The target is transcription factor Pcc1 from Caldivirga: MTSRVSDSEPIEVSIRLRLSEDNEVVYRVFKVMEPEFKFKRGMVSTYLSNGDVVVVIKASDINSARSLINGVLKHIYLILSLQSGN

The starting binder is a nanobody, numbered sequentially rather than by an antibody scheme: EVQLLESGGGEVQPGGSLRLSCAASGFGYISLGSSWYRQAPGKQREWVSTIYLLGTLKYAESVKGRFTISRDNAKNTLYLQMSSLRAEDTAVYYCAKLVLPRRGGPLVIKEYWGQGTLVTVKP

Predicted complex (target, then binder):
Amino acid sequence: MTSRVSDSEPIEVSIRLRLSEDNEVVYRVFKVMEPEFKFKRGMVSTYLSNGDVVVVIKASDINSARSLINGVLKHIYLILSLQSGN
Amino acid sequence: EVQLLESGGGEVQPGGSLRLSCAASGFGYISLGSSWYRQAPGKQREWVSTIYLLGTLKYAESVKGRFTISRDNAKNTLYLQMSSLRAEDTAVYYCAKLVLPRRGGPLVIKEYWGQGTLVTVKP
Repeated sequence: MTSRVSDSEPIEVSIRLRLSEDNEVVYRVFKVMEPEFKFKRGMVSTYLSNGDVVVVIKASDINSARSLINGVLKHIYLILSLQSGN
Repeated sequence: EVQLLESGGGEVQPGGSLRLSCAASGFGYISLGSSWYRQAPGKQREWVSTIYLLGTLKYAESVKGRFTISRDNAKNTLYLQMSSLRAEDTAVYYCAKLVLPRRGGPLVIKEYWGQGTLVTVKP
């Protein structure tokens, strides 16, 4: 079982987005938005894994983790609400 | 389609203040970031400041403590409050937006620029 928390950021949460389309654009959005998630007590890193967008949240305490999770989920909601069928 | 129009530029003495505005027209998009850039004569355009979707503010080191970026979402307007102006701040100032349109179809990140407003700080 792999640990998701480092000593300096003891809480780690990963959100994997498996999208049927727009994966590269969604990845670019989260990469552009990484500075918005940078806090003294937490951060967000984004990468592609097997075509999925993986957003990794690292936080030093539960309140910071909650704030980052909520921010990430708000972005996911906004991005996905823009998608529609072709 | 998004159109950006800067205003508020002008001539000012060293140490003075100016407030730039960037009125955005258009609808049906999410603004990922709204930014100010500037270009002095003979130099490359340089980044000044950005306000991100959720309100996080970032500044170039050369303007920290002197410039404040803000926005009024109801008026769809971006601002740059400039204080303690120096001769090296003389430039054409541009606003730019990086957006995701709300319309249907595949997502596309789009970038829009204004035409600029001149700020001159006298020697």

All structures and binding changes described here are computed predictions, not laboratory measurements.

Q: The binder's Leu54, in CDR2, rests on the target's Glu36, Lys74 and His75 and hydrogen-bonds to Glu36 through its backbone. Does L54Y give a stronger predicted partner than the reference, here the starting design?

A: No, an equivalent one, so the reference stays. Tyrosine keeps the same contacts, suggesting that another bulky side chain can serve here.

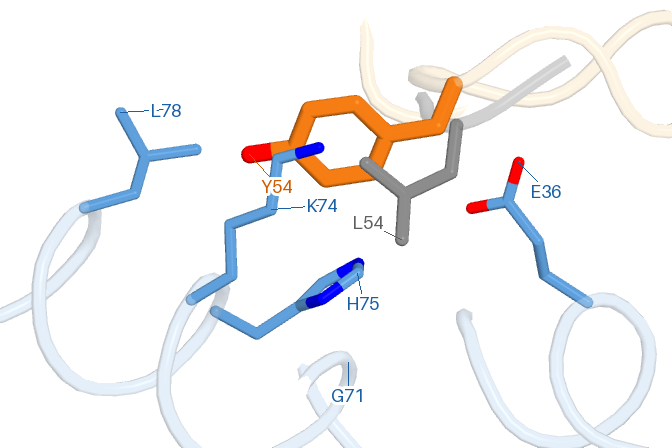
L54Y, with the old side chain in gray, the new one in orange, and the target's Glu36, Lys74, His75 and neighbours in blue. Only one of the repeated predictions is pictured each time, with dashes for its possible hydrogen bonds; the text follows the consensus of the predictions, so the two can differ.

Q: Thr56 in CDR2 touches the target's Glu36 and makes a backbone hydrogen bond to it. Does T56K improve predicted binding?

A: No, it declines. The mutant cannot be placed reliably on the target. Despite its complementary charge, lysine may fit poorly where the loop cradles Glu36.

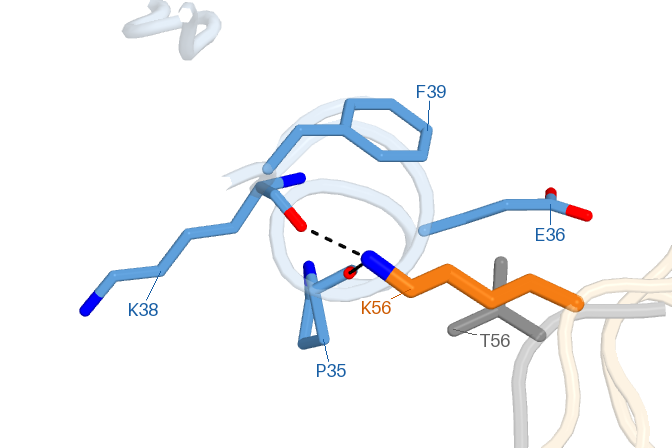
T56K beside the target's Pro35, Glu36, Lys38 and Phe39.

Q: Arg102 in CDR3 only grazes the target's Leu82. Does R102P lose or gain predicted affinity?

A: Neither, and arginine stays. Proline makes the same glancing contact, so this side chain seems to contribute little in the present reference.

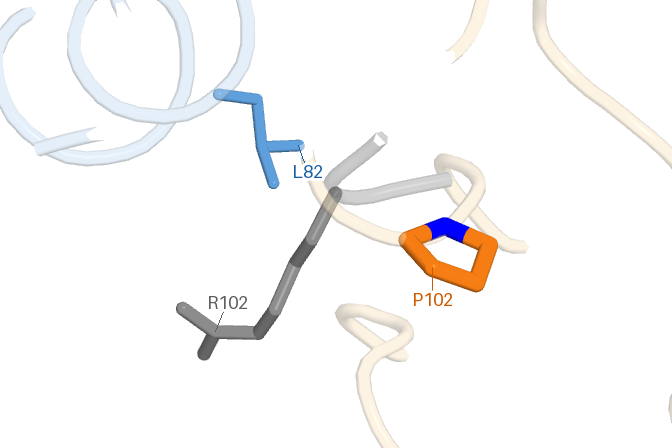
R102P near the target's Leu82.

Q: Ile30 in CDR1 leans on the target's Leu82. Is I30L expected to make a stronger partner?

A: Yes, and this mutant becomes the reference. Leucine reaches the target's Leu78 and Ile79 as well as Leu82, probably because branching farther from the backbone suits this hydrophobic patch. The binder's Leu53, Leu54 and Leu100 also gain contacts with the target's Leu78, Gly71 and Ile79, respectively.

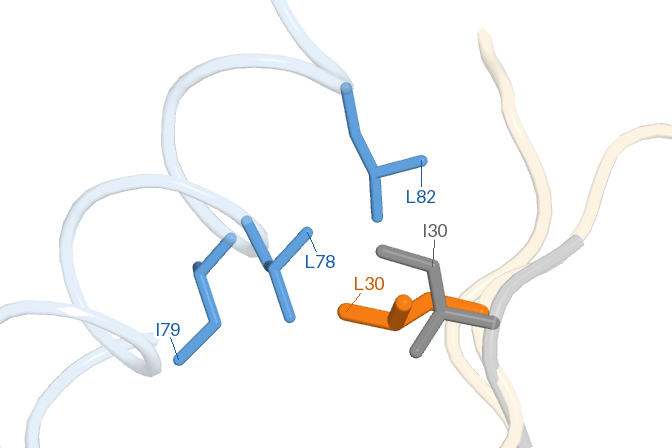
I30L with the target's Leu78, Ile79 and Leu82.

Q: Tyr52 in CDR2 lies across the target's Met33, Pro35 and Glu36. Does Y52T improve modelled binding?

A: No, it falls sharply, and no dependable bound arrangement emerges. Threonine is probably too small to cover the stretch of helix that the ring spans.

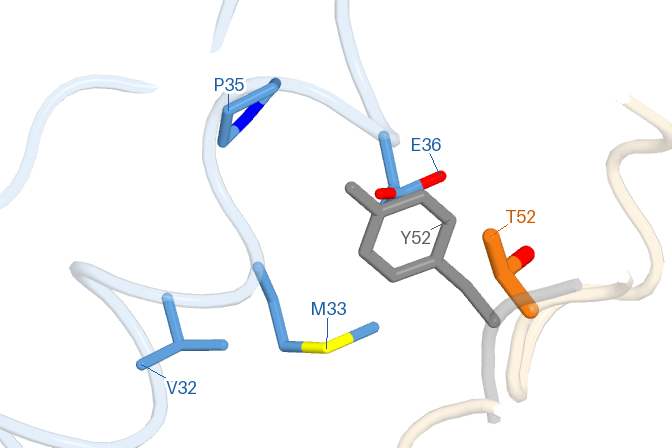
Y52T with the target's Val32, Met33, Pro35 and Glu36.

Q: Leu53 in CDR2 touches the target's His75 and Leu78, and its backbone bonds to Glu36. Does L53I lose or gain computed affinity?

A: It loses affinity. Isoleucine keeps His75 and meets the target's Met33, but gives up Leu78 and the hydrogen bond. Branching next to the backbone may shift the loop, since the binder's Leu54 also leaves the target's Gly71.

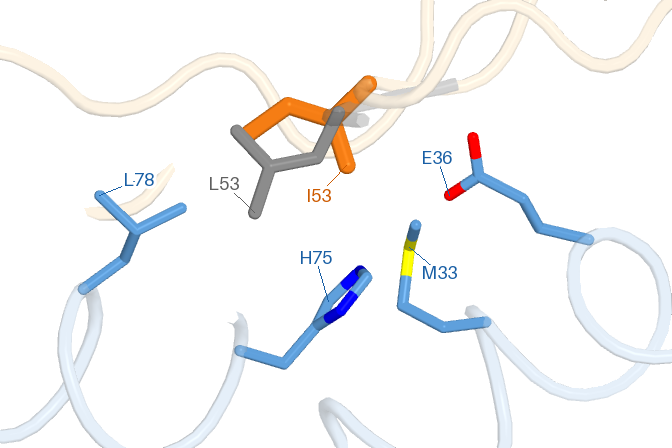
L53I among the target's Met33, Glu36, His75 and Leu78.

Q: Leu100 in CDR3 sits among the target's Val29, Ile79 and Leu82. Does L100W give a stronger predicted partner?

A: No, a much weaker one, with no trustworthy placement on the target. Tryptophan is likely too large for this space between the helices.

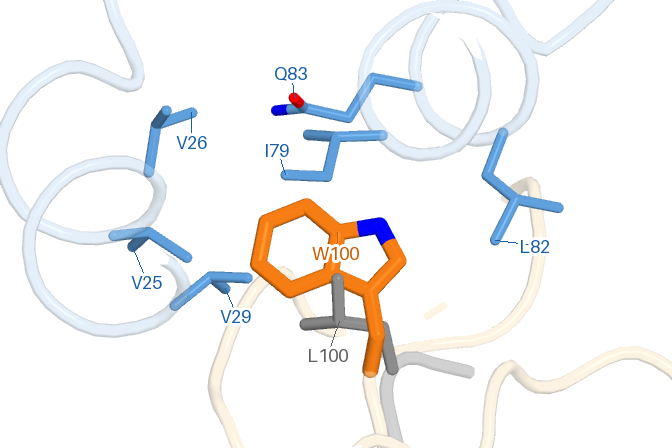
L100W with target residues including Val29, Ile79 and Leu82.

Q: Pro106 in CDR3 just brushes the target's Asp22. Does P106R improve predicted binding?

A: Yes, and the mutation joins the reference. Arginine forms a salt bridge with the target's Glu21, while the binder's Arg102 gains one with Asp22 and its Ile109 reaches the target's Val25. Positive charge near this acidic loop may help, as may release from proline's backbone constraint.

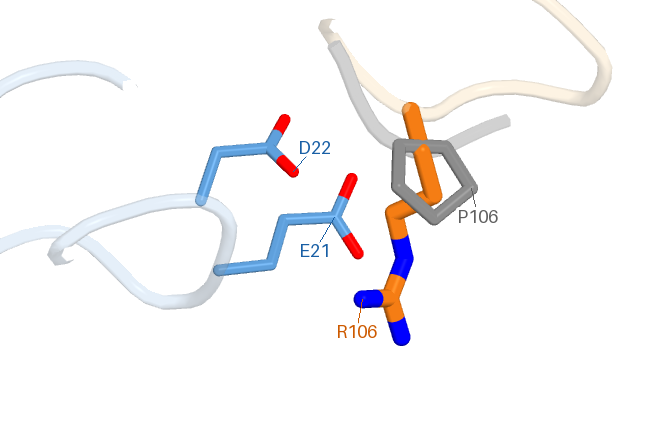
P106R beside the target's Glu21 and Asp22.

Q: The binder's Arg106 now pairs with the target's Glu21. Does R106K lose or gain modelled affinity?

A: Neither, so arginine is kept. Lysine only skims the target's Glu21 and Asp22, which suggests that general positive charge, or the absence of proline, matters more than that particular salt bridge.

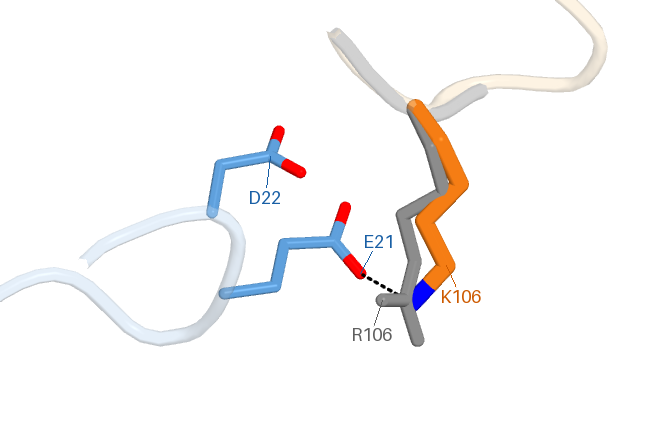
R106K beside the target's Glu21 and Asp22.

Q: Gly104 in CDR3 makes faint contact with the target's Ser84 and Asn86. Is G104L expected to make a stronger partner?

A: No, a weaker one. Leucine finds no lasting contact, and the binder's Arg102 loses its salt bridge to the target's Asp22 and its hydrogen bond to the Leu82 backbone. Glycine may permit a loop shape that positions that arginine.

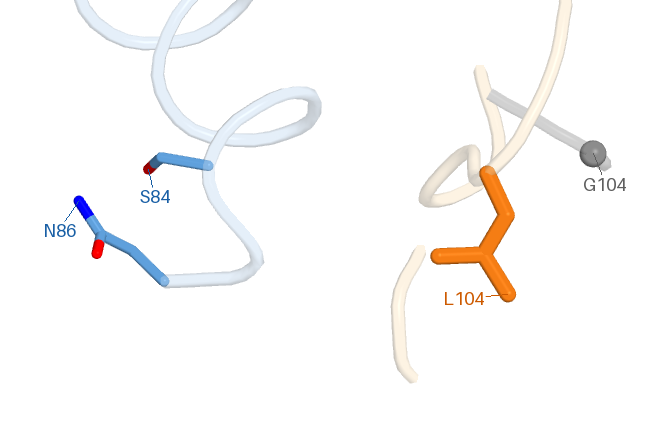
G104L near the target's Ser84 and Asn86.

Q: The binder's Tyr52 still covers the target's Met33, Pro35 and Glu36. Does Y52F improve computed binding?

A: No, it is on a par, and tyrosine remains. Phenylalanine keeps those contacts. Taken with the threonine mutant, this suggests that the ring matters and the hydroxyl is dispensable.

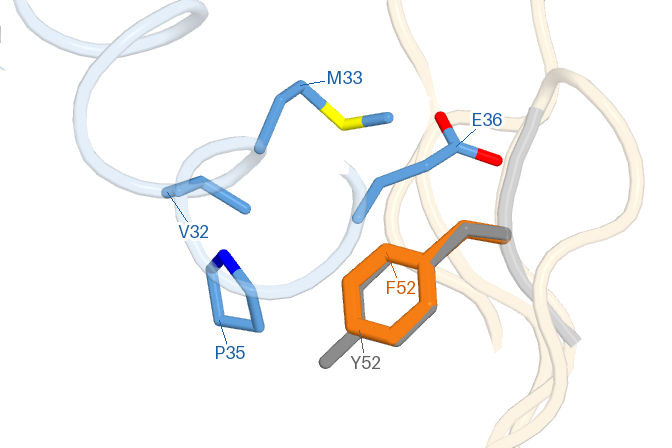
Y52F with the target's Val32, Met33, Pro35 and Glu36.

Q: Gly33 in the binder's CDR1 has no consistent contact with the target. Does G33I lose or gain predicted affinity?

A: It gains affinity and becomes the reference. Isoleucine settles against the target's Val32 and Met33, although the binder's Leu32 lets go of that methionine. The added side chain probably covers hydrophobic surface that glycine cannot reach.

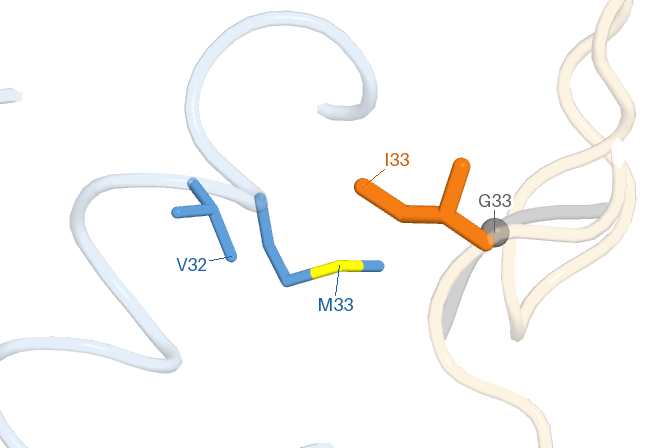
G33I with the target's Val32 and Met33.

Q: Pro101 in CDR3 scarcely reaches the target's Leu82. Does P101Y give a stronger modelled partner?

A: No, an equivalent one, and proline stays. Tyrosine is just as peripheral. Changes elsewhere may cancel out: the binder's Arg102 gains a backbone hydrogen bond with the target's Gly85, for example, while the binder's Ile33 leaves the target's Met33.

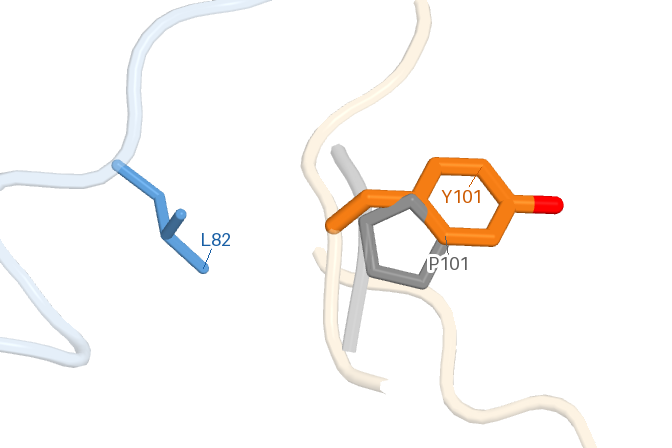
P101Y near the target's Leu82.

Q: Leu30 in CDR1 nestles against the target's Leu78, Ile79 and Leu82. Does L30A improve predicted binding?

A: No, it declines steeply. Alanine holds no stable contact, and the binder's Leu53, Leu54 and Leu100 lose some packing too. Leucine here appears both to fill the patch and to support the neighbouring loops.

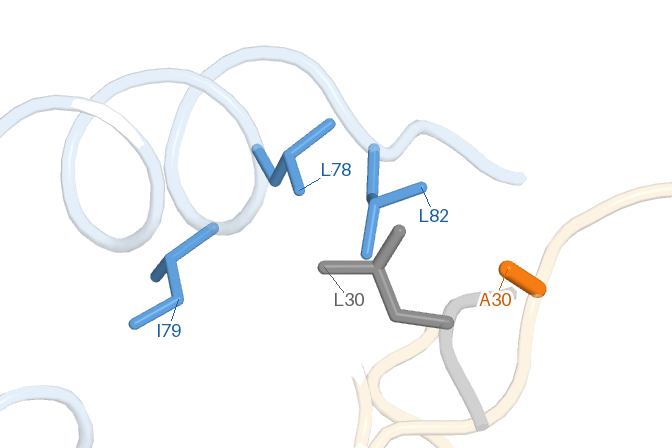
L30A with the target's Leu78, Ile79 and Leu82.

Q: Leu107 in CDR3 lies against the target's Asp22 and Val25, with a backbone hydrogen bond to Asp22. Does L107V lose or gain computed affinity?

A: It loses a great deal. Valine touches the target's Val25 and Arg28 but not Asp22. Across the interface, the binder's Gly55 and Thr56 lose their backbone bonds to the target's Glu36, so the shorter side chain may change how the whole nanobody sits.

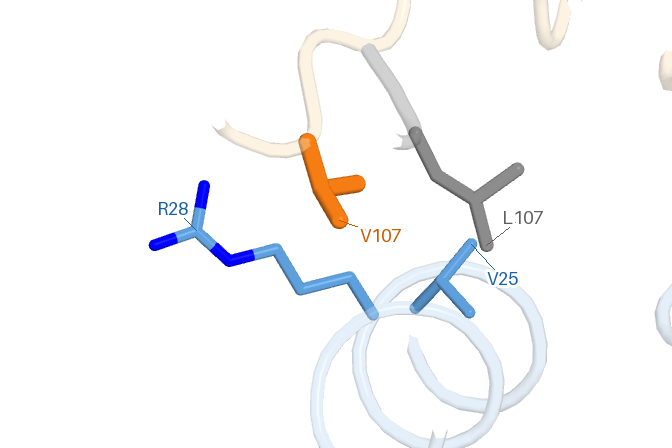
L107V, with the old binder laid onto the new pose, beside the target's Val25 and Arg28.

Q: With the binder's Leu107 still on the target's Asp22 and Val25, is L107R expected to make a stronger partner?

A: No, a far weaker one. Arginine instead touches the target's Gln83 and bonds to its Ile79 backbone, while the binder's Arg102 loses its salt bridge to Asp22. Both substitutions suggest that this site needs leucine's hydrophobic shape, even with an acidic residue nearby.

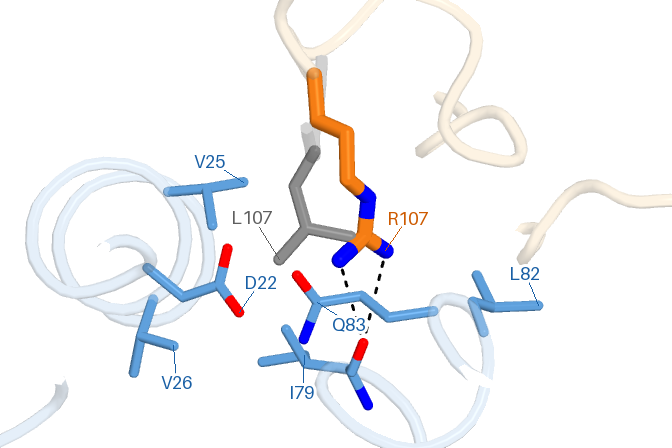
L107R with target residues including Asp22, Val25, Ile79 and Gln83.

Q: Leu54 in CDR2 now contacts the target's Glu36, Gly71, Lys74 and His75. Does L54N improve modelled binding?

A: No, it declines. Asparagine keeps the backbone bond to Glu36 and adds a hydrogen bond to that residue's main chain, but abandons Gly71, Lys74 and His75. Since tyrosine is tolerated, broad packing seems worth more here than an extra polar bond.

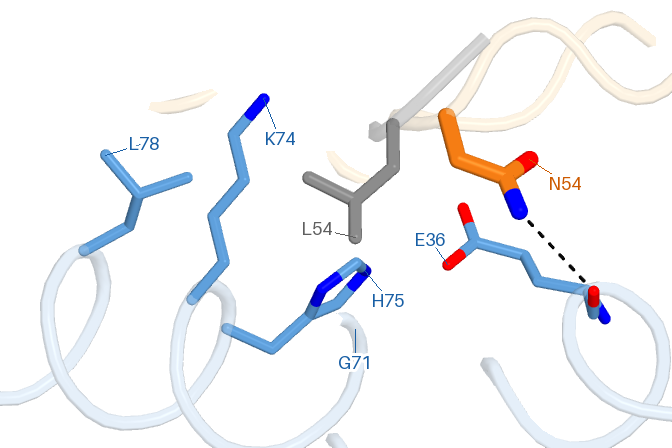
L54N with the target's Glu36, Gly71, Lys74, His75 and Leu78.

The best design overall carries I30L/G33I/P106R and is predicted to bind far better than the start, with a confidently modelled interface: EVQLLESGGGEVQPGGSLRLSCAASGFGYLSLISSWYRQAPGKQREWVSTIYLLGTLKYAESVKGRFTISRDNAKNTLYLQMSSLRAEDTAVYYCAKLVLPRRGGRLVIKEYWGQGTLVTVKP

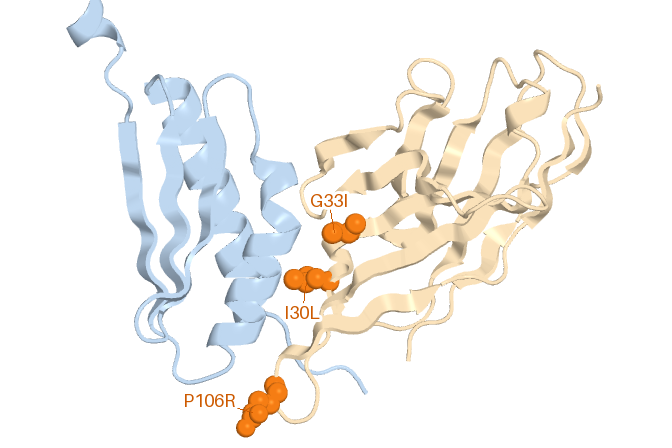
The final complex, with the target in pale blue, the binder in pale orange and the side chains that differ from the start as orange spheres.

The predictions favor a binder that covers Pcc1's helices with hydrophobic side chains of well-matched size. In CDR1, that means leucine at position 30 for the target's Leu78, Ile79 and Leu82, and isoleucine at 33 for its Val32 and Met33. CDR2 does best with an aromatic ring at 52, leucine at 53 and leucine or tyrosine at 54, while the backbone of 54 to 56 hydrogen-bonds to the target's Glu36. In CDR3, the favored pattern is leucine at 100 and 107, glycine at 104, and arginine or lysine at 106 near the target's acidic Glu21 and Asp22. Binder position 101 looks more forgiving.

The same predictions argue against shrinking the binder's side chains at 30, 52, 54 or 107, swapping in isoleucine at 53, or adding bulk at 100 or 104. Positive charge suits position 106, but is best avoided at 56 and 107, where the existing residues already fit closely against the target.